# Designing a minibinder against a glutathione S-transferase

A phenylalanine, flanked by an aspartate and a histidine, offers an aromatic surface at this site on a Burkholderiales glutathione S-transferase. What should a 73-residue minibinder set against it and its neighbours?

Target: MEPVLFFATPGGCSLGAVIAFEWSGLPYRLCRVPFADEAANHDYRRINPLGQTPGLLADGKVIAQSLAILNHIAARSDDPRMGPKSGAGLDRLNMLLGFLHTSYFSSYLPYWKALRGVSDEDSAVYAKLGSGLVQTAHEQLELLLGDRPWLCGDSPTIADAYFAGIVRWNDFHRAIDQSQFGRITALRARLEQLPAVQFGYAAENGLPLVSEGQFKGLVTAAELASASTGYV

Starting binder: MTFYEKLLDFFLKSGETEEEAKKRAKKIDEKVEESKPPKYLKKYVRNIIDYFEKSDAYENAAENLLSFLAIIF

Here is the predicted structure of the unmutated complex.
């Protein structure tokens, strides 16, 4: 059975894993986990008890976390967009993946907290903290990107795929004026022209899918309910 | 434009009937008003609507908006 990537819709960080699969040349399927569908979420939690997306079902085992899933894909593909496999190039890839998770992704955590279970007064405090964190993370990412067209150099990699799923969160949270970051906005615009990114957006929005990769179709969590034997 | 009116306008543009759009907009407006934090959530939902409108992504927009809201409810 092909690996199945579980992705939440819309606007989640799962986009990075979708892009990586499209680039990989590996056969794969997608499973939508729309959070408003209680039955689908119930079935998904039977497969991935943590319930977060992305999740990957591969060879009867579940892999959670974007970074783990991206590395799983990269380890099984020779496509150069998986990124360098050794040496200084790998150091840069890992530095960027680490930064994207611990600094860029995490800079938005106060905004996600601001949405639920707090007063409007407390939400404003979280948003103010988040604005500073997101601003700093963008400044640091601009520095790390430098004059490069892609995060790792002259070609896109899974670092750019992961970035694509996060950079759009400013559209939702309005944390900063993202236009002041010319390198980041140019990178974002460049990514949006790529077929793999357009495929990911179409999958999230329930639109007709045109894959240039080895996408083998959608499956439901109900169809997979007995397929998992737990986490890796 | 009130939060309800913004919701209603969005659902009408998404292709819902007037009856369906009014019912859905009212339900969401009431649920957000009963939530914590109601004013911040209204701002966030307006940003989500703007996101869909900017990308002209009206197909399945009602279901997609509900998916965004389910993250917070």
């Amino acid at each position: 059975m092909e690996p199945v990537l579980f992705f939440a819709t819309p606007g989640g960080c799962s986009l990075g894993a979708v892009i990586a699969f499209e680039w990989s040349g590996l056969p794969y399927r997608l499973c939508r986990v729309p959070f408003a569908d209680e039955a689908a979420n119930h079935d998904y939690r039977r497969i991935n008890p943590l319930g977060q997306t992305p999740g990957l079902l591969a060879d009867g085992k579940v892999i959670a976390q974007s970074l783990a899933i991206l590395n799983h894909i990269a380890a099984r593909s020779d496509d150069p967009r998986m990124g360098p496999k050794s040496g200084a190039g790998l150091d840069r890839l890992n530095m960027l993946l680490g930064f994207l998770h611990t600094s860029y992704f995490s800079s938005y955590l106060p905004y996600w907290k601001a949405l639920r279970g707090v007063s409007d007064e407390d939400s404003a405090v979280y948003a103010k903290l988040g604005s500073g964190l997101v601003q700093t993370a963008h400044e640091q990412l601009e520095l790390l990107l430098g004059d490069r067209p892609w995060l790792c150099g002259d070609s896109p990699t899974i670092a750019d795929a992961y970035f694509a799923g996060i950079v759009r969160w400013n559209d939702f949270h309005r944390a900063i004026d993202q236009s002041q970051f010319g390198r980041i906005t140019a990178l974002r615009a460049r990514l949006e022209q790529l077929p793999a990114v357009q495929f990911g957006y179409a999958a999230e929005n329930g639109l007709p899918l045109v894959s240039e990769g080895q996408f083998k179709g959608l499956v439901t969590a109900a169809e997979l309910a007995s397929a998992s034997t737990g986490y890796v | 434009m009130t939060f309800y009116e913004k919701l209603l306008d969005f659902f009408l543009k998404s292709g819902e009937t007037e009856e369906e759009a009014k019912k859905r907009a009212k339900k969401i407006d009431e649920k957000v008003e009963e939530s914590k934090p109601p004013k911040y959530l209204k701002k966030y939902v307006r940003n989500i609507i703007d996101y869909f409108e900017k990308s002209d992504a009206y197909e399945n927009a009602a279901e997609n908006l509900l998916s965004f809201l389910a993250i917070i409810f």

That phenylalanine is the target's F172. The binder's third helix lies against it and reaches target L115, D120 and R174, while its fourth helix meets P10, F35 and N205. All structures and binding outcomes here come from computation, not from the lab. Each mutant is compared with the parent, the best design so far, and all changes are in the binder.

## 1. Y44S/N64P

What does Y44S/N64P do to binding?

Result: The predicted effect is negative. Y44, in helix 3, rests against target L115, F172 and H173, whereas serine only grazes L115. P64 keeps target P10 but loses N205, and proline may strain helix 4. Binder L41 and F68 also lose hydrophobic contacts.

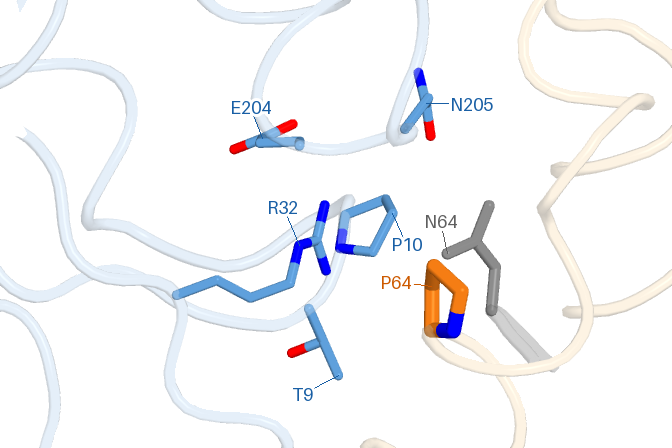
N64P near target P10 and N205, with the old side chain gray, the new one orange and target residues blue. Each close-up shows one of several predicted models, with close polar atoms joined by dashes; a bond that most other predictions lack is treated as absent in the text.

## 2. S67Q/F68I

Which binds more strongly, S67Q/F68I or the parent?

Result: The mutant is predicted to be stronger. In helix 4, S67 hardly reaches the target. The longer glutamine meets target T9, P34 and A36 and hydrogen-bonds to the backbone of F35 and A36. Binder N64 gains a hydrogen bond to target R32. These gains plausibly outweigh I68's loss of G11 and F172. Both changes enter the parent.

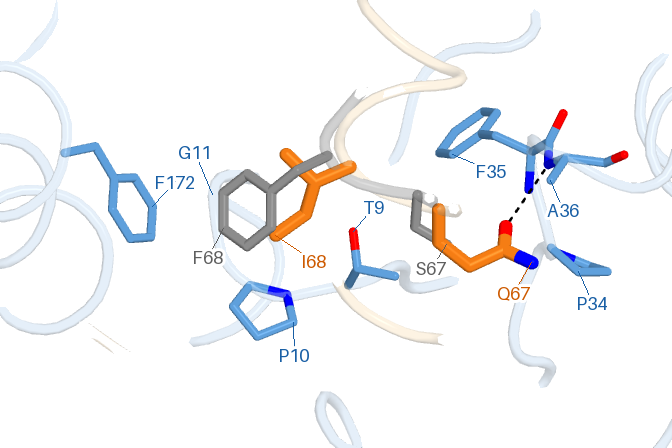
S67Q and F68I with target T9, P10, P34, F35, A36 and F172.

## 3. P38K/F52Y/N60Q/N64F

Is binding gained or reduced with P38K/F52Y/N60Q/N64F?

Result: Predicted binding is greatly reduced. Binder N60, in a loop, and N64 hydrogen-bond to the target's N205 region. Q60 and F64 touch the target without those bonds, a likely cost. K38 makes a backbone hydrogen bond with target D120, and Y52 only brushes the surface.

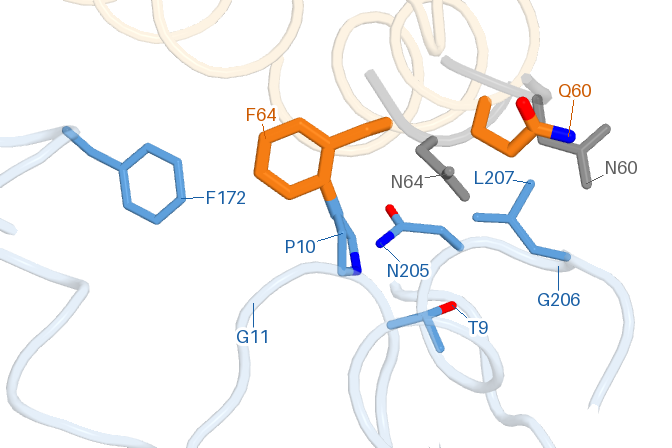
N64F and N60Q with target P10, F172, N205 and L207.

## 4. N64H/I72L

How does N64H/I72L affect binding?

Result: The modelled effect is strongly negative. H64 still bonds to the backbone of target N205, but loses asparagine's bonds to R32 and the N205 side chain. L72 keeps target L115 and adds a backbone hydrogen bond with R116. Position 64 is the likelier culprit, though neither change is tested alone.

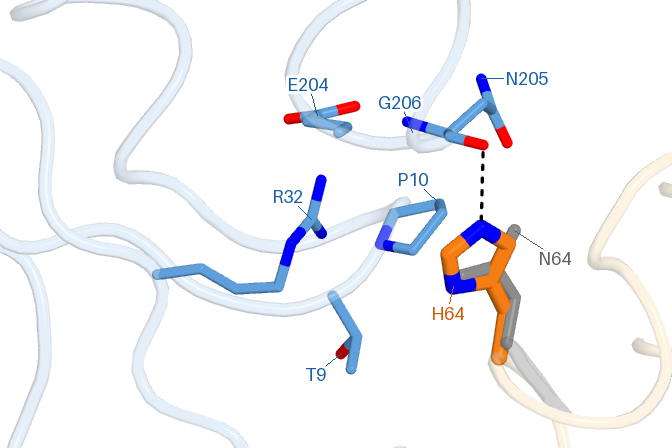
N64H with target P10, R32 and N205.

## 5. K36P/K39N/F52Y/I71V

Does K36P/K39N/F52Y/I71V rank above or below the parent?

Result: Above, with stronger predicted binding. At the start of helix 3, N39 adds a side-chain hydrogen bond to target D120. Y52's hydroxyl can bond where phenylalanine cannot, and here it finds target N205. P36 keeps the loop's backbone bond to target G117, and V71 stays against F35, although bonds to R116 and G206 disappear.

F52Y also appears in mutant 3, without the N205 bond, so context seems to matter. All four changes enter the parent and share the credit.

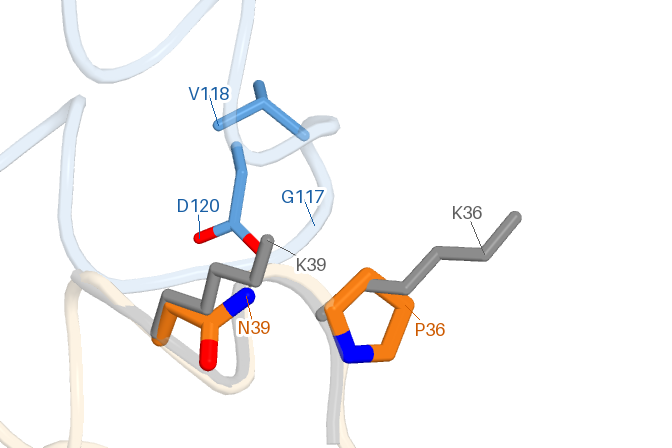
K36P and K39N with target G117, V118 and D120.

## 6. N47F/K54E/Q67K/I68L

Does N47F/K54E/Q67K/I68L add to binding or take from it?

Result: Expected binding falls sharply, and the mutant cannot be placed reliably. In the parent, N47 in helix 3 hydrogen-bonds to target R174 and the F172 backbone, which a phenyl ring cannot do. Lysine also replaces the Q67 amide that engages the target's F35 loop. K54 and I68 have little contact to lose.

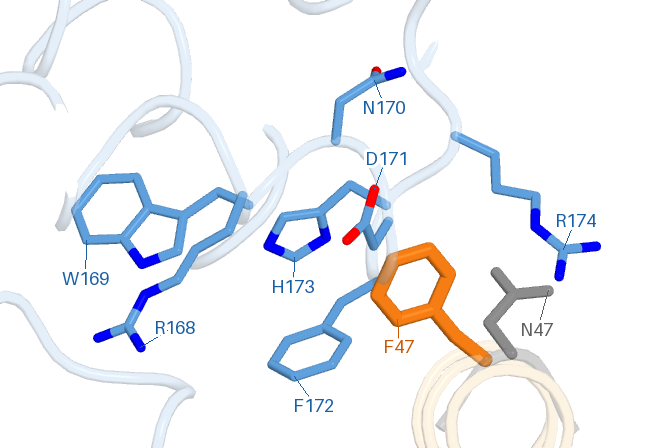
N47F, laid onto the parent's pose, near target F172, H173 and R174.

## 7. N47W/N64H/L66F/V71Y

What is the effect of N47W/N64H/L66F/V71Y?

Result: It is predicted to be strongly negative, with no dependable binding arrangement. Both hydrogen-bonding asparagines become rings. In helix 4, larger aromatics replace V71, against target F35, and L66, at the edge near A36. Lost bonds and crowding are both plausible.

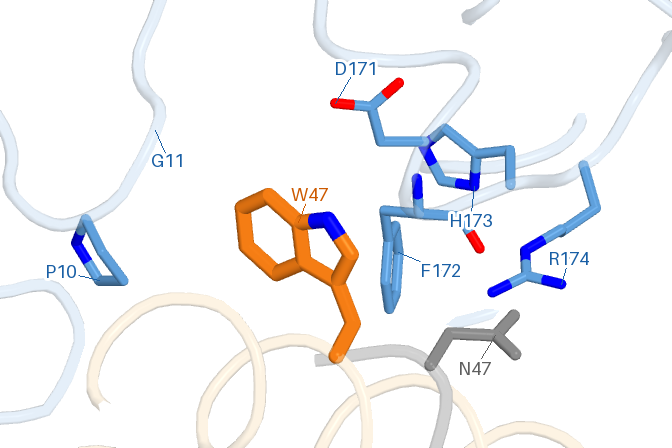
N47W with target D171, F172, H173 and R174.

## 8. P36K/Y40W/I48Q/E59Y

Which is the tighter binder, P36K/Y40W/I48Q/E59Y or the parent?

Result: The parent, by a wide predicted margin, and the mutant's position is uncertain. Y40 fits among target A114, L115, S123 and A127, where tryptophan may be too large. I48Q puts a polar group near target F172, and E59Y alters the contact with L207. P36K merely restores the starting residue.

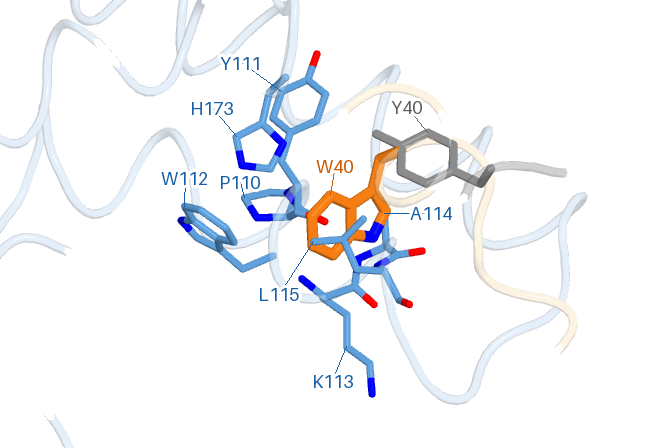
Y40W, laid onto the parent's pose, near target Y111, A114 and L115.

## 9. P36F/P37L/Y40W/N64S

Does binding rise or fall with P36F/P37L/Y40W/N64S?

Result: Computed binding falls steeply, leaving no trustworthy arrangement. P37 nestles against target L115 and the V118 to S123 stretch, and replacing both prolines may loosen the binder's loop. Tryptophan again enlarges position 40, while serine may be too short for N64's bonds to target N205.

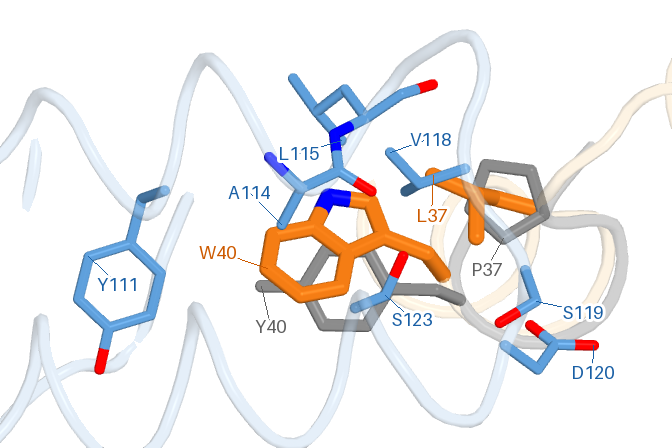
Y40W and P37L, laid onto the parent's pose, near target L115, V118, D120 and S123.

## 10. L41Y/N47H/D50Q/Y52R

What happens to binding with L41Y/N47H/D50Q/Y52R?

Result: The predicted effect is severely negative, and the docking is unreliable. All four changes fall on helix 3. Neutral glutamine cannot keep D50's salt bridge with target R174. The others replace L41 against target L115, N47 at F172 and R174, and Y52 at N205, so blame cannot be assigned.

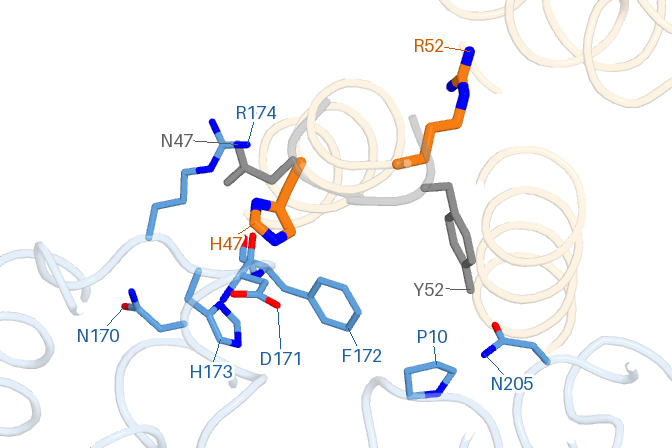
N47H and Y52R, laid onto the parent's pose, near target F172, R174 and N205.

## 11. K6E/Y40A

How does K6E/Y40A rank against the parent?

Result: They look equivalent in the prediction. Position 6, in helix 1, makes no steady target contact. A40 loses the ring's contacts with target A114, L115, S123 and A127 but keeps the backbone bond to D120. Binder I68 and I72 pick up target F172 and W112, perhaps compensating. The ring seems dispensable, but the parent stays.

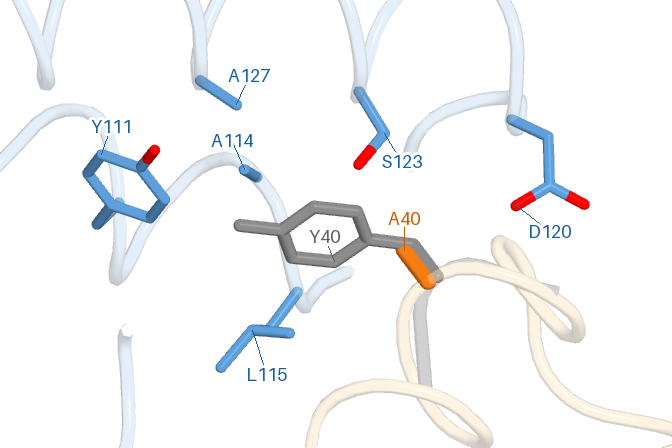
Y40A with target A114, L115, D120, S123 and A127.

## 12. Y44E/A70V

Is binding gained or lost with Y44E/A70V?

Result: Much is lost in the prediction, and no placement is convincing. Glutamate puts a charge where Y44 covers target L115 and F172, a poor match for nonpolar side chains. Branched valine may also crowd A70's place against target F35 and A36.

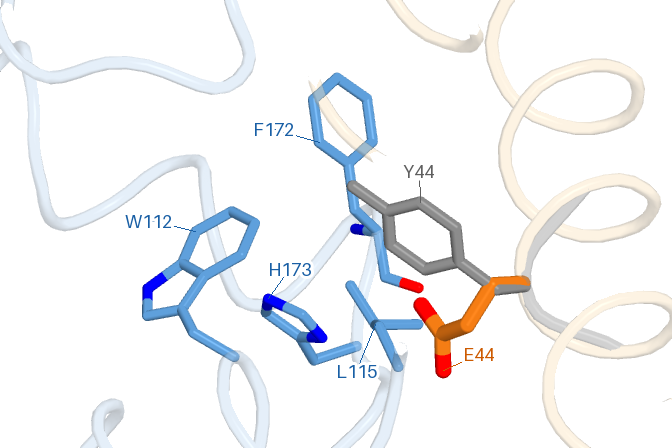
Y44E, laid onto the parent's pose, near target L115, F172 and H173.

## 13. P36E/I68F

What effect does P36E/I68F have?

Result: The predicted effect is neutral. E36 keeps the bond to target G117, which needs only the backbone. F68 regains target P10, G11 and F172, yet these contacts bring no evident benefit. Neither change is kept.

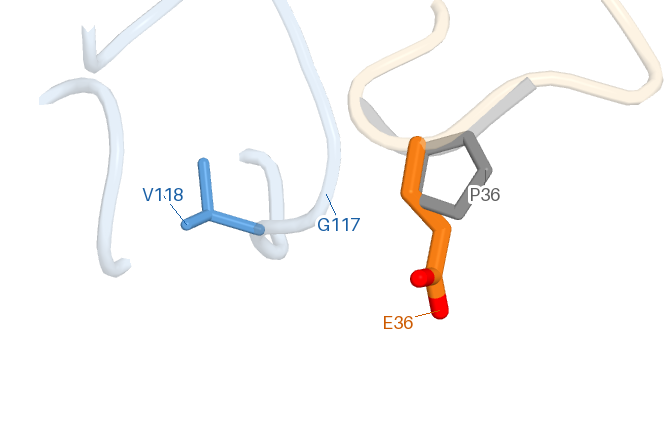
P36E with target G117 and V118.

## 14. P36D/N47F/Y52W/I68M

Which binds better, P36D/N47F/Y52W/I68M or the parent?

Result: The parent is expected to be far stronger, and the mutant's docking is doubtful. N47 again loses its amide, and tryptophan lacks the Y52 hydroxyl that suits target N205. These seem likelier causes than positions 36 and 68, which tolerate some variation.

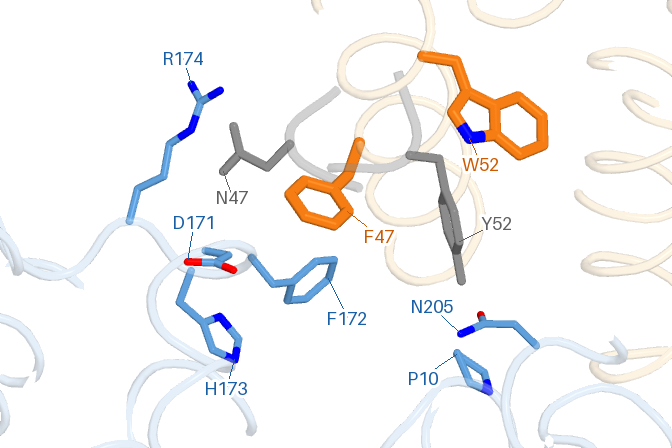
N47F and Y52W with target F172, R174 and N205.

## 15. Y52A/L66R

Does Y52A/L66R strengthen or weaken binding?

Result: It greatly weakens predicted binding, with no credible placement. Alanine cannot bond to target N205, but earlier parents dock without that bond, and L66 only skims target A36. The contacts do not explain so large a drop, and disturbed packing within the binder is one possibility.

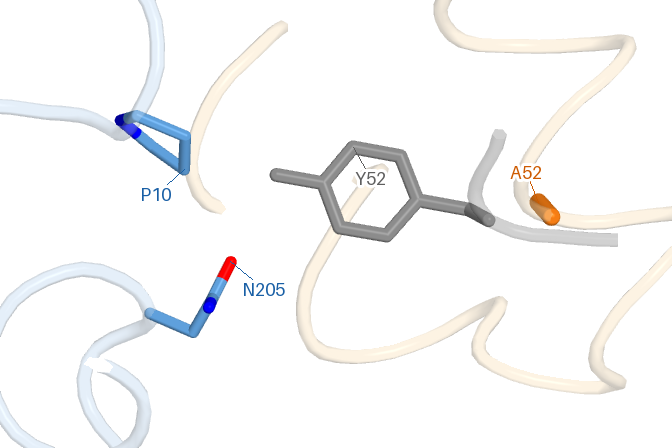
Y52A, laid onto the parent's pose, near target P10 and N205.

## 16. Y44H/D50E/Y51W/E59R

How does binding respond to Y44H/D50E/Y51W/E59R?

Result: The modelled effect is strongly negative, and the binder shifts. H44 keeps target L115 and F172 but loses H173. E50 retains the R174 salt bridge, while W51 stays on F172 and trades D171 for P10. R59 nearly leaves target L207, and binder I72 loses L115. Similar chemistry apparently does not guarantee the same fit.

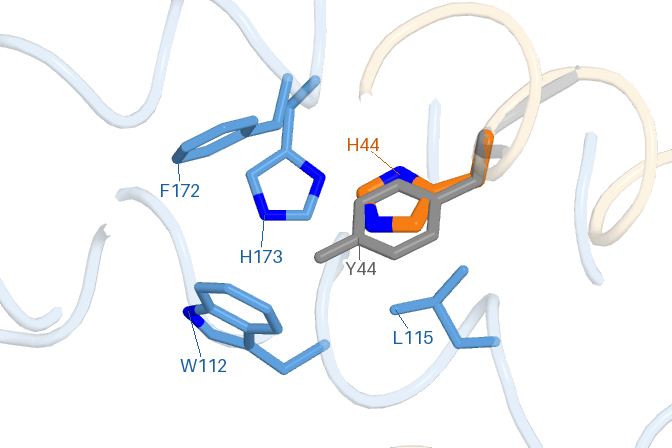
Y44H with target W112, L115, F172 and H173.

## What this target wants

The best design is mutant 5, which combines S67Q/F68I with K36P/K39N/F52Y/I71V. It is predicted to bind far better than the start, with a confidently modelled interface.

Final binder: MTFYEKLLDFFLKSGETEEEAKKRAKKIDEKVEESPPPNYLKKYVRNIIDYYEKSDAYENAAENLLQILAVIF

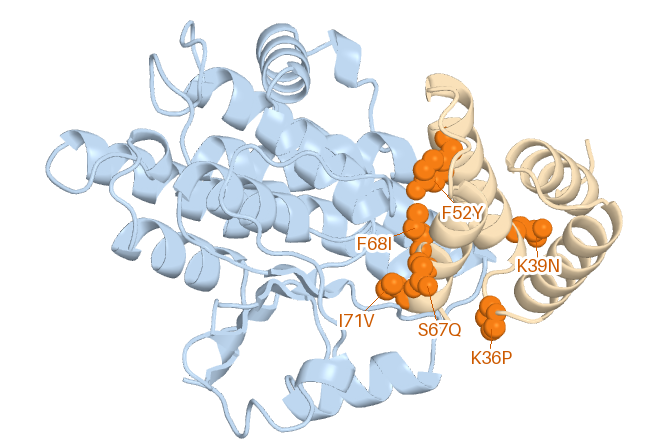
The final complex, with the target pale blue, the binder pale orange and side chains that differ from the start as orange spheres.

The predictions favor nonpolar cover for the target's hydrophobic patches: binder P37, L41 and I72 on L115, Y44 spanning L115 and F172, Y51 on F172, and small A70 and V71 on F35. Around these they favor well-fitted polar partners: binder N39 for D120, N47 and acidic D50 for R174, Y52, N60 and N64 for N205, and Q67 for the backbone of F35 and A36. Binder positions 36 and 68 allow some variety, and position 40 tolerates alanine.

Because changes come in groups, the warnings are inferences. The predictions disfavor rings in place of N47, tryptophan at 40, and replacement of Y44 or N64. Above all, they discourage trading a fitted hydrogen bond for extra bulk.